Student: What is the target?

Tutor: A bacterial protein containing a carboxymuconolactone decarboxylase-like domain. Our binder is an 82-residue minibinder.

Student: Here is the target sequence: MSDDADLKELTRRTARRLFHSLPAGSVGYETWKRFDKTLARELSMFFTGRLYSREVISQQQRELCAVASLTVLHRPHELHAHIHAALNVGASRQQVAEVIFQQVTYGGMPVVVAALDVYARVLGERGEPFPAEEAEPRPPRAGHPRTEPGSRSPLQ

And the starting binder: SDDDDIDYMTPAQKEEFSELLDNASGSKEEKKKAILDFFTNHFGDVNFIDYDDMPVEEVIQVVKEFTPDEKIIDKAKKFLNQ

The predicted pose of the binder on its target:
């Protein structure tokens, strides 16, 4: 048994956990492989095998961080893969949406709308519904009636 | 682990795989490649499938990584040992 064989197996396990639901061509490894198979393998063993298999943070935390970063960077191809990965390792649909929503603070509305369009596509590919509406925080009172949950546009 | 019990293959994919195994022939190396190509085509390159010098046991392990279905696993074992 060699350390190389152990790393290959870890890389396959990690890739399966993250990307088993993706169609062919959805990850950069397949593009790199078309130009240099040996280099693509070595990079995959480092990134997927050694880096993404680390447990200092959970796989869910790791993928939610990736979703946040790829939303702000406006990387829809990579975001598509990592939304699948987040869901595959157990992030809830509500958690993925919340992570994307929060990026309006850092990247503004256009990158968030683009990311939500990617997310809608992922949900369609998986046959999953849009996330259920969570109960909204009560607005500050100002002598007002109860607010309805999420049924009204805040801009109205 | 609980991940080892997950069945990533749909019934349609299992039927396609079974038909591949029923119809394919060739050397042991060609049979290994047919199985690994099936998984690459349906699931993408799983970030490292080393076709070179992969023993039959590792090819069967790839099948087990995608399905716990013993009928599928046993069929792959028989196919590779013909």
């Amino acid at each position: 048994m060699s350390d190389d064989a152990d790393l290959k197996e870890l890389t396959r396990r990690t890739a399966r956990r993250l990307f088993h639901s993706l169609p062919a061509g959805s990850v950069g490894y397949e593009t790199w492989k078309r130009f240099d198979k040996t280099l693509a393998r070595e990079l995959s063993m480092f990134f997927t095998g050694r880096l993404y298999s680390r447990e200092v943070i959970s796989q869910q935390q790791r993928e939610l961080c990736a979703v946040a970063s790829l939303t702000v960077l406006h990387r829809p191809h990579e975001l598509h893969a990592h939304i699948h990965a987040a869901l595959n390792v157990g992030a809830s649909r509500q958690q993925v949406a919340e992570v994307i929503f929060q990026q309006v603070t850092y990247g503004g509305m256009p990158v968030v709308v683009a990311a939500l369009d990617v997310y809608a596509r992922v949900l369609g590919e998986r046959g999953e519904p849009f996330p259920a509406e969570e109960a909204e925080p009560r607005p500050p009172r100002a002598g007002h009636p109860r607010t309805e949950p999420g049924s009204r546009s805040p801009l109205q | 682990s609980d991940d080892d019990d997950i069945d990533y293959m749909t019934p349609a994919q299992k039927e396609e795989f079974s038909e591949l195994l029923d119809n394919a022939s060739g050397s042991k190396e060609e049979k290994k490649k047919a199985i690994l190509d099936f998984f690459t085509n349906h699931f993408g390159d799983v970030n490292f499938i080393d076709y070179d010098d992969m023993p039959v046991e590792e090819v069967i392990q790839v099948v087990k990584e995608f399905t716990p279905d013993e009928k599928i696993i046993d069929k792959a074992k028989k196919f590779l040992n013909q």

What is the site like?

Tutor: It is largely helical and rich in positive charge, with Lys8, Arg12, Arg13, Arg16, Arg17 and Arg41. It also includes Phe19, Tyr29, Met45 and a loop holding His20, Leu22 and Val27. Every structure and change in binding we discuss comes from computation, not measurement. The starting binder, our first baseline, cannot be placed reliably on the target.

Student: How does the mutant Y8N+F48Y+F66D do?

Tutor: It ranks lower. The binder loses aromatic rings at loop position 8 and in helix 3, and gains a hydroxyl at loop position 48. Neither version has a dependable pose, so contacts cannot explain the result.

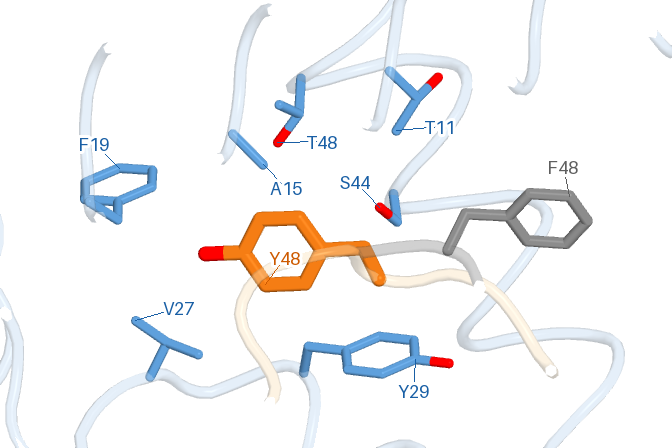
F48Y near target Phe19 and Tyr29, with the old side chain gray, the new one orange and target residues blue. Throughout, dashed lines are the polar contacts of just the one model drawn; only those that persist from model to model count as bonds in the text.

Student: And Y8T+F48Q+Y51D?

Tutor: Predicted binding is essentially unchanged. Three aromatic loop residues become polar, but the binder's position stays uncertain, so this says little about those rings.

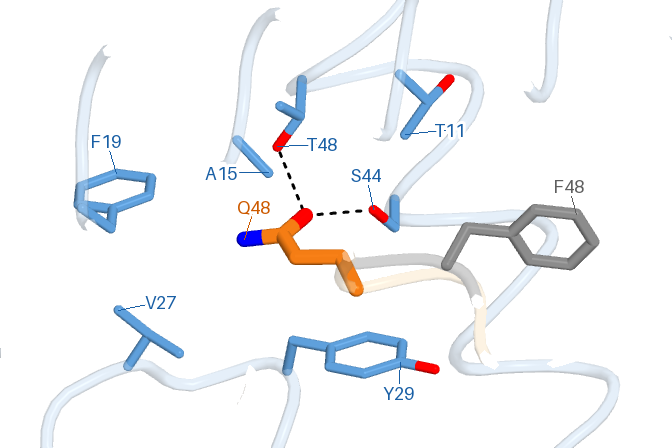
F48Q with target Ala15, Phe19 and Tyr29.

Student: What about D50N+Q61N?

Tutor: That is a predicted loss. It removes a negative charge from a loop and shortens a side chain in helix 3. Less acid might suit a basic site poorly, but no trustworthy pose backs that up.

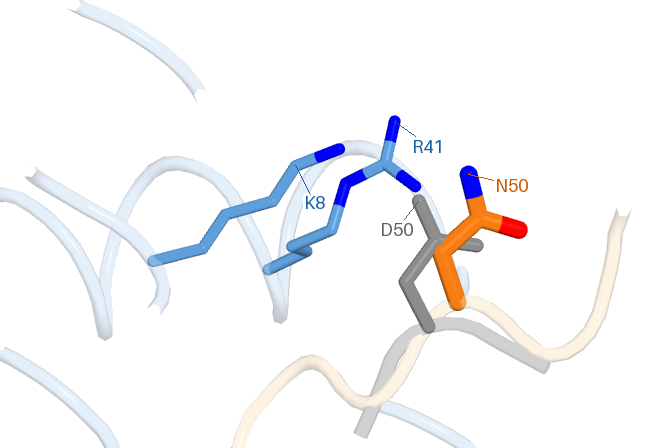
D50N beside target Lys8 and Arg41.

Student: N41H, in helix 2?

Tutor: It ranks about level with the baseline. The new histidine only grazes target Ala24, and we do not keep it.

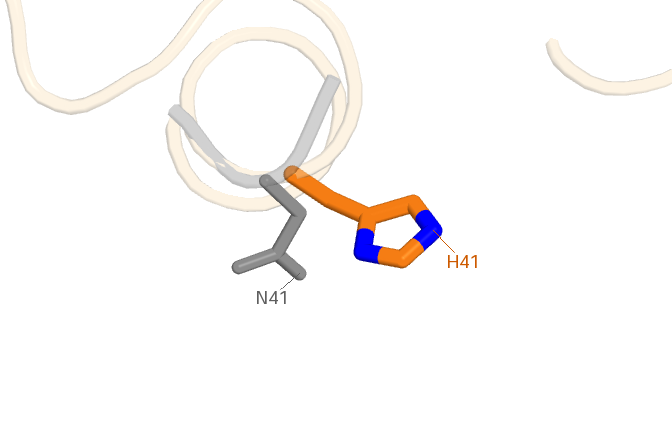
N41H, with no target residue near enough to draw.

Student: What does D4Y do?

Tutor: Predicted affinity stays about the same. A ring replaces an acid in the binder's opening loop, and the pose is still unresolved.

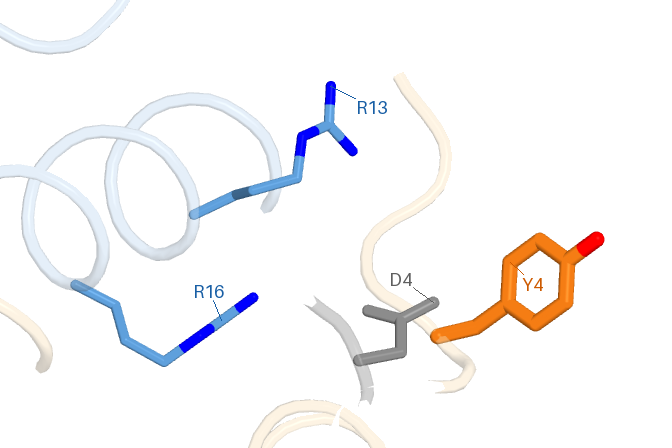
D4Y with target Arg13 and Arg16.

Student: And Y8D alone?

Tutor: Predicted affinity decreases. There are no reliable contacts to read, but extra negative charge is evidently not enough, even against so many arginines.

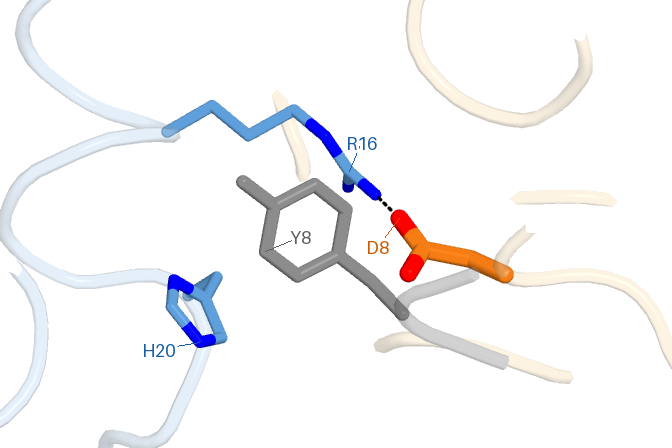
Y8D with target Arg16 and His20.

Student: What about the loop mutation D45G?

Tutor: It brings a large predicted gain and becomes the baseline. The binder now has a defined pose, with Gly45 lightly touching target Ala15, Phe19, Leu22, Pro23 and Val27. Aspartate probably fits badly in that nonpolar patch, whereas glycine lets the backbone bend and come close. Next door, binder Gly44 forms a backbone hydrogen bond with target Leu22.

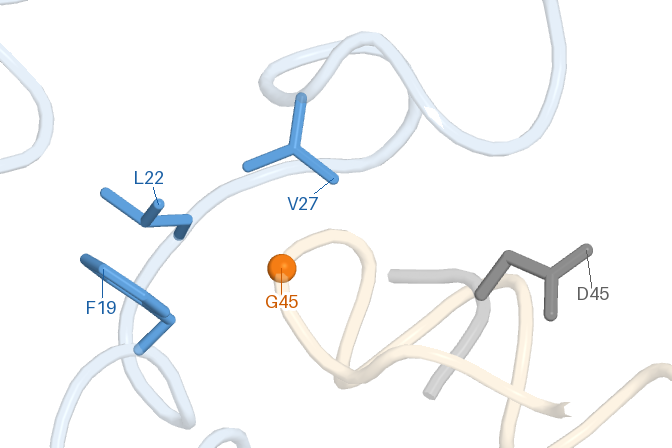
D45G near target Phe19, Leu22 and Val27, with the old binder laid onto the new pose.

Student: How does I6H+Y8D compare with that?

Tutor: It ranks far lower. Binder position 6 makes no lasting contact either way. Tyr8, however, lies against target Arg16 and His20, while aspartate only brushes Arg16. The binder shifts and loses the Gly44 hydrogen bond, despite picking up a salt bridge to target Arg41. The missing ring is the likelier cause, since a flat aromatic face suits arginine and histidine.

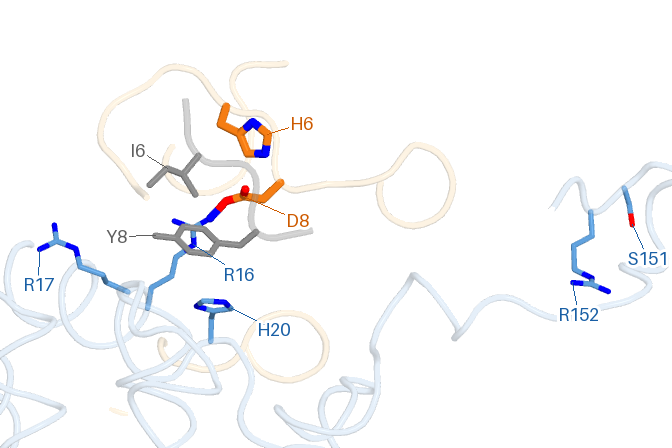
Y8D and I6H with target Arg16, Arg17 and His20.

Student: And D3E+Y8E+N47D?

Tutor: Predicted binding is reduced. Binder position 3 stays out of steady contact, and Glu8 gives up the tyrosine's packing. Binder Asn47 rests on target Tyr29 and hydrogen-bonds to Ser44, but aspartate there ends up near the like charge of target Glu30. The pose moves too, and either lost anchor could be responsible.

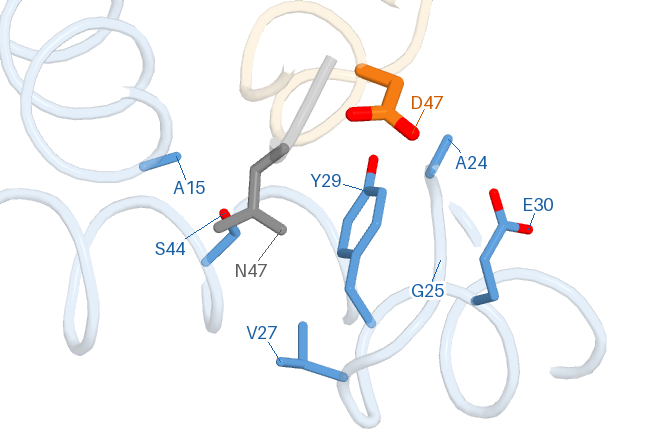
N47D among target Tyr29, Glu30 and Ser44.

Student: What happens with I6M+D52E+E65A?

Tutor: A large predicted loss. Binder Met6 finds no steady partner, and Glu52 gains a salt bridge to target Lys37. In helix 3, Ala65 still touches target Arg16 but cannot form Glu65's salt bridges to Arg12 and Arg16. Those pairings may matter more than the new one.

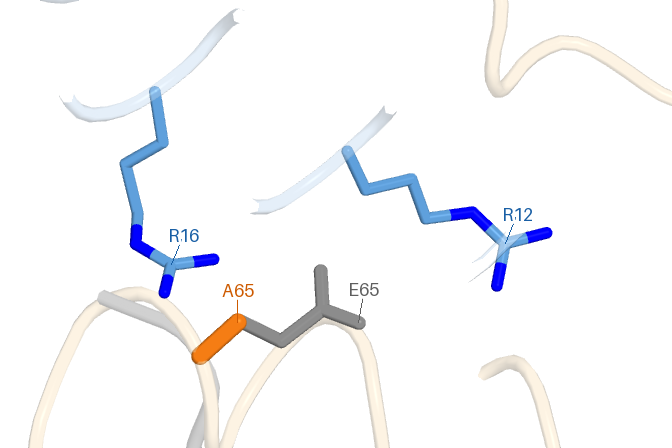
E65A with target Arg12 and Arg16.

Student: And D50N+D52N+E65Q?

Tutor: Predicted affinity decreases sharply, and the pose becomes uncertain. In the baseline, binder Asp50 pairs with target Lys8 and Arg41, Glu65 pairs with the arginines, and Asp52 just reaches Lys37. Amides keep roughly the same shapes, which suggests that charge matters, though we cannot apportion the loss.

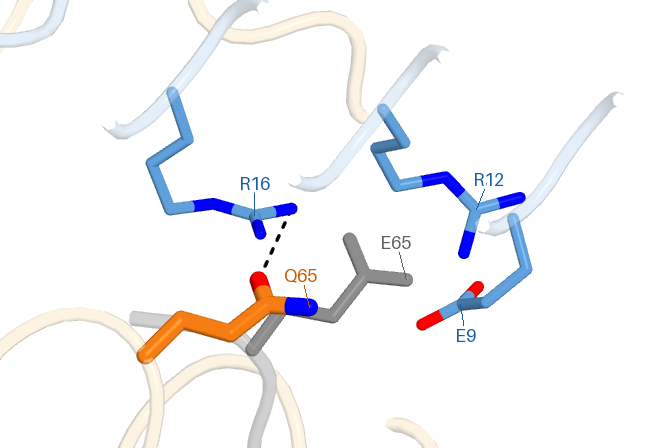
E65Q with target Glu9, Arg12 and Arg16.

Student: What does F48P do?

Tutor: It ranks much lower. Binder Phe48 only skims target Arg12 and Tyr29, and proline sits more closely against Thr11 and Arg12. Yet binder Ile49 loses its packing with target Lys8, and Glu65 its salt bridge to Arg16. Proline's constrained backbone probably distorts the loop, at a cost beyond its own position.

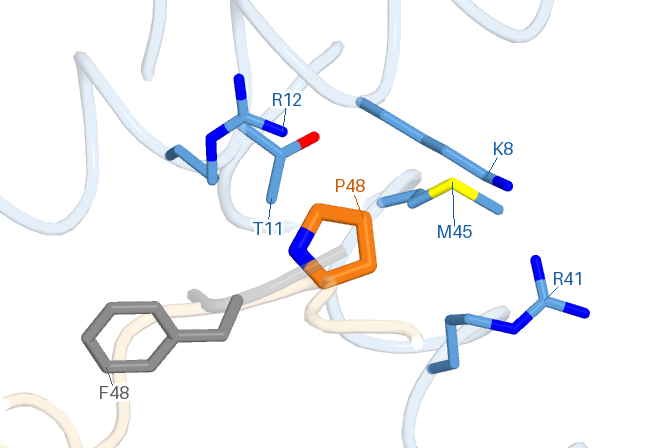
F48P near target Lys8, Thr11 and Arg12, with the old binder laid onto the new pose.

Student: How about G45E+N47L+F66L?

Tutor: Predicted binding is greatly reduced. Binder Glu45 leaves the nonpolar patch for target Glu30 and a salt bridge with Lys33. Leu47 meets target Ala15 but cannot hydrogen-bond to Ser44, and Leu66 makes less contact with Arg16 than phenylalanine does. The Gly44 backbone bond goes as the binder shifts. This fits a need for glycine at 45, although all three mutations may contribute.

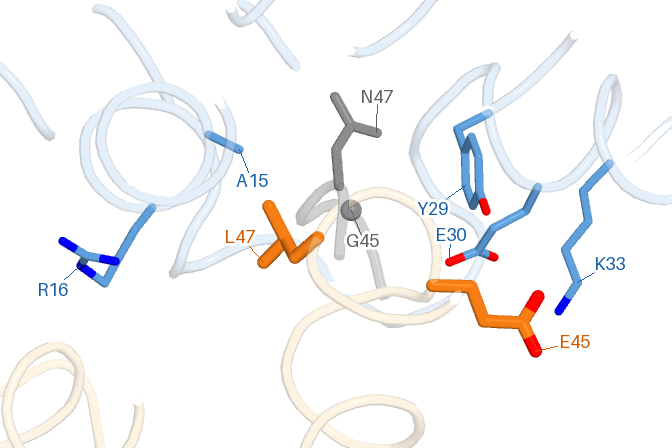
G45E and N47L near target Ala15, Glu30 and Lys33, with the old binder laid onto the new pose.

Student: And T40I+Y51K+F66W?

Tutor: Predicted affinity increases, so all three enter the baseline. Binder Trp66 covers target His20 as well as Arg16, extending the phenylalanine's reach. Ile40 grazes target Ala24 just as threonine does, and Lys51 comes near the like charge of target Lys33. The pose adjusts: binder Phe43 and Val46 lose packing, but Asp4 pairs with target Arg13 and Arg16, and Gly45 bonds to the Arg16 backbone. The larger ring is a plausible cause, though it is not tested alone.

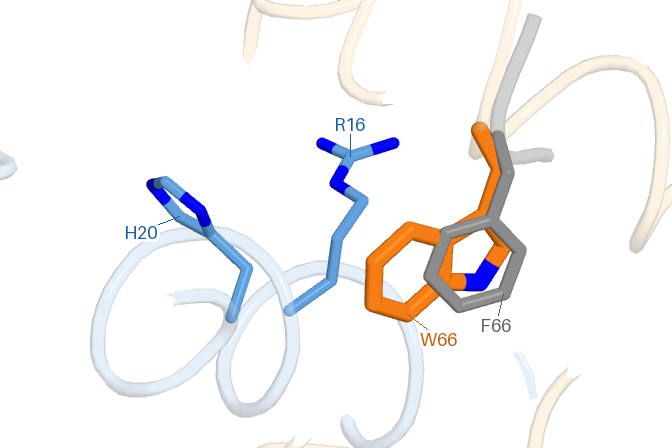
F66W with target Arg16 and His20.

Student: What about Y8D+N47D+E65Y?

Tutor: It ranks far below the baseline, with no dependable pose. It removes the binder's Tyr8 ring from target Arg16 and His20, puts a charge where Asn47 bonds to target Ser44, and takes away Glu65, now paired with target Arg12 and Arg13. Any of these could hurt.

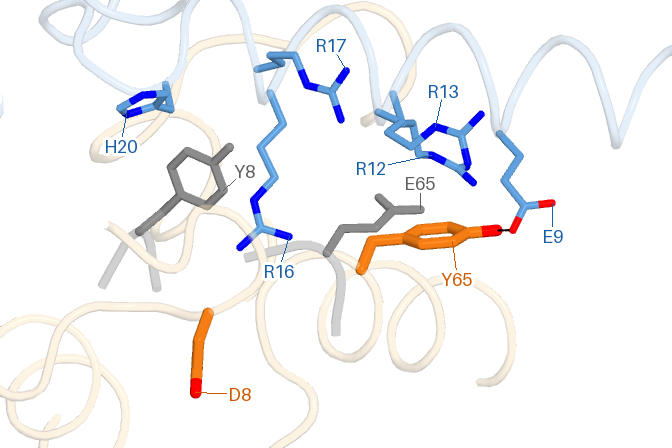
E65Y and Y8D with target Arg12, Arg13, Arg16 and His20.

Student: And N47G+D50M+E58S?

Tutor: The predicted loss is large, and again the binder cannot be placed. Glycine lacks Asn47's hydrogen-bonding side chain, and methionine cannot form Asp50's salt bridges. Serine is too short and neutral to replace Glu58, which reaches from helix 3 to target Arg12. Their separate costs are unknown.

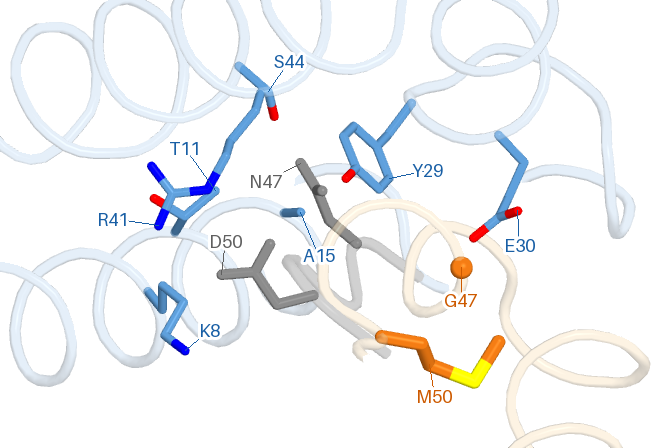
N47G and D50M near target Lys8, Arg41 and Ser44, with the mutant laid onto the baseline's pose.

Student: How does S18A+F43M fare?

Tutor: Predicted binding is improved, and both carry forward. Binder position 18 has no steady target contact, though alanine may stabilize helix 1. Met43 keeps the phenylalanine's light touch on target Leu22, Ala24 and Gly25, but no longer reaches His20. These contacts do not account for the gain.

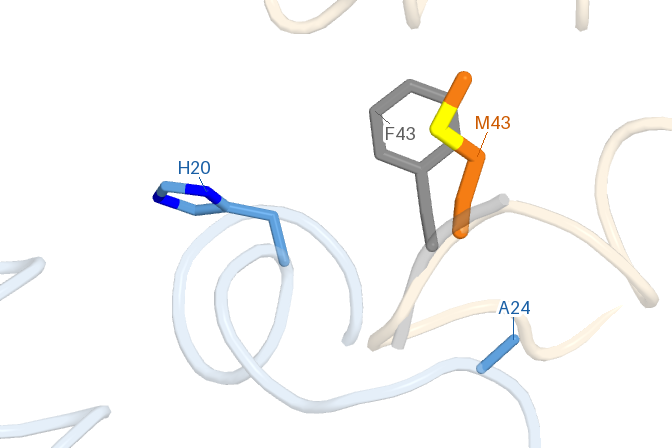
F43M with target His20 and Ala24.

Student: What about D2E+M54Y+E58Y?

Tutor: It ranks much lower. Neither binder Glu2 nor Tyr54 holds a contact, and Tyr58 merely brushes target Arg12, where glutamate forms a salt bridge. The pose shifts, breaking the backbone bonds from binder Gly44 and Gly45 to target Leu22, Arg16 and Phe19. Glu58 may help hold the loop in register from a distance.

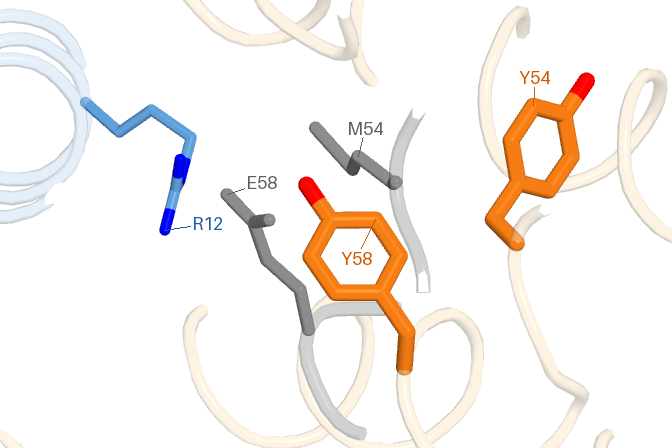
E58Y and M54Y with target Arg12.

Student: And D2E+I49W+E65Y?

Tutor: Predicted affinity decreases steeply. Binder position 2 again stays clear. Ile49 nestles among target Lys8, Tyr29, Arg41 and Met45, whereas tryptophan, perhaps too bulky, lies against Arg12 instead. Tyr65 hydrogen-bonds to the target's Arg12 backbone but forfeits the salt bridges. The binder moves, and Gly45 loses its backbone bonds.

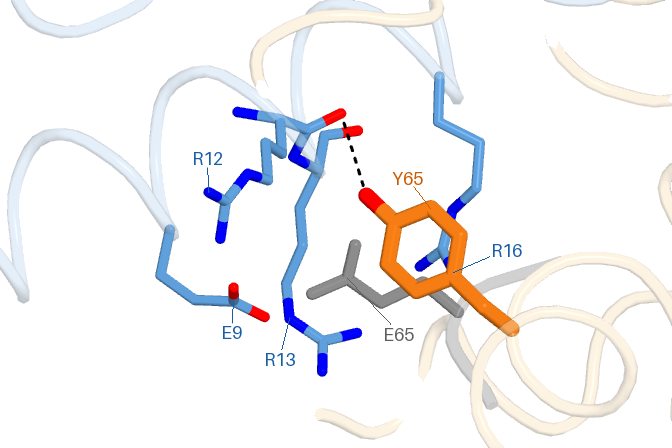
E65Y with target Glu9, Arg12, Arg13 and Arg16.

Student: Which design is best overall?

Tutor: The one carrying S18A+T40I+F43M+D45G+Y51K+F66W. It ranks far higher than the start, and its interface is predicted with confidence.

Its sequence is: SDDDDIDYMTPAQKEEFAELLDNASGSKEEKKKAILDFFINHMGGVNFIDKDDMPVEEVIQVVKEWTPDEKIIDKAKKFLNQ

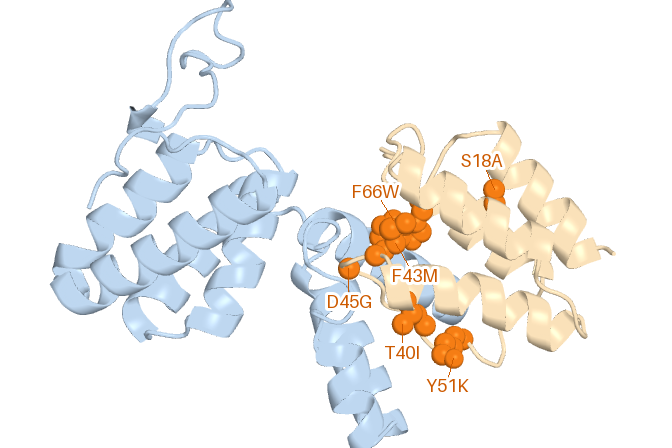
The final complex, with the target pale blue, the binder pale orange and side chains that differ from the start as orange spheres.

Student: So what does this target want from a binder?

Tutor: The predictions favor a loop that lies close against it. Binder Gly44 and Gly45 make backbone bonds to target Leu22, Arg16 and Phe19, and glycine at 45 is the one gain traced to a single mutation. Further along, they favor a neutral hydrogen-bonding Asn47 for target Ser44 and a moderately sized hydrophobic Ile49 beside target Tyr29 and Met45.

They also favor well-placed acids: binder Asp3 and Asp4 facing target Arg13, Arg16 and Arg17, Asp50 facing Lys8 and Arg41, Glu58 facing Arg12, and Glu65 facing Arg12 and Arg13. Target Arg16 and His20 suit aromatic rings, supplied by binder Tyr8 and Trp66, while binder Phe48 and Val62 rest against target Arg12.

In the binder, the predictions argue against acids at 8, 45 or 47, proline at 48, a bulky ring at 49, and removing the charge at 50, 58 or 65. Much of that comes from combined mutations, so it is less certain for any one position.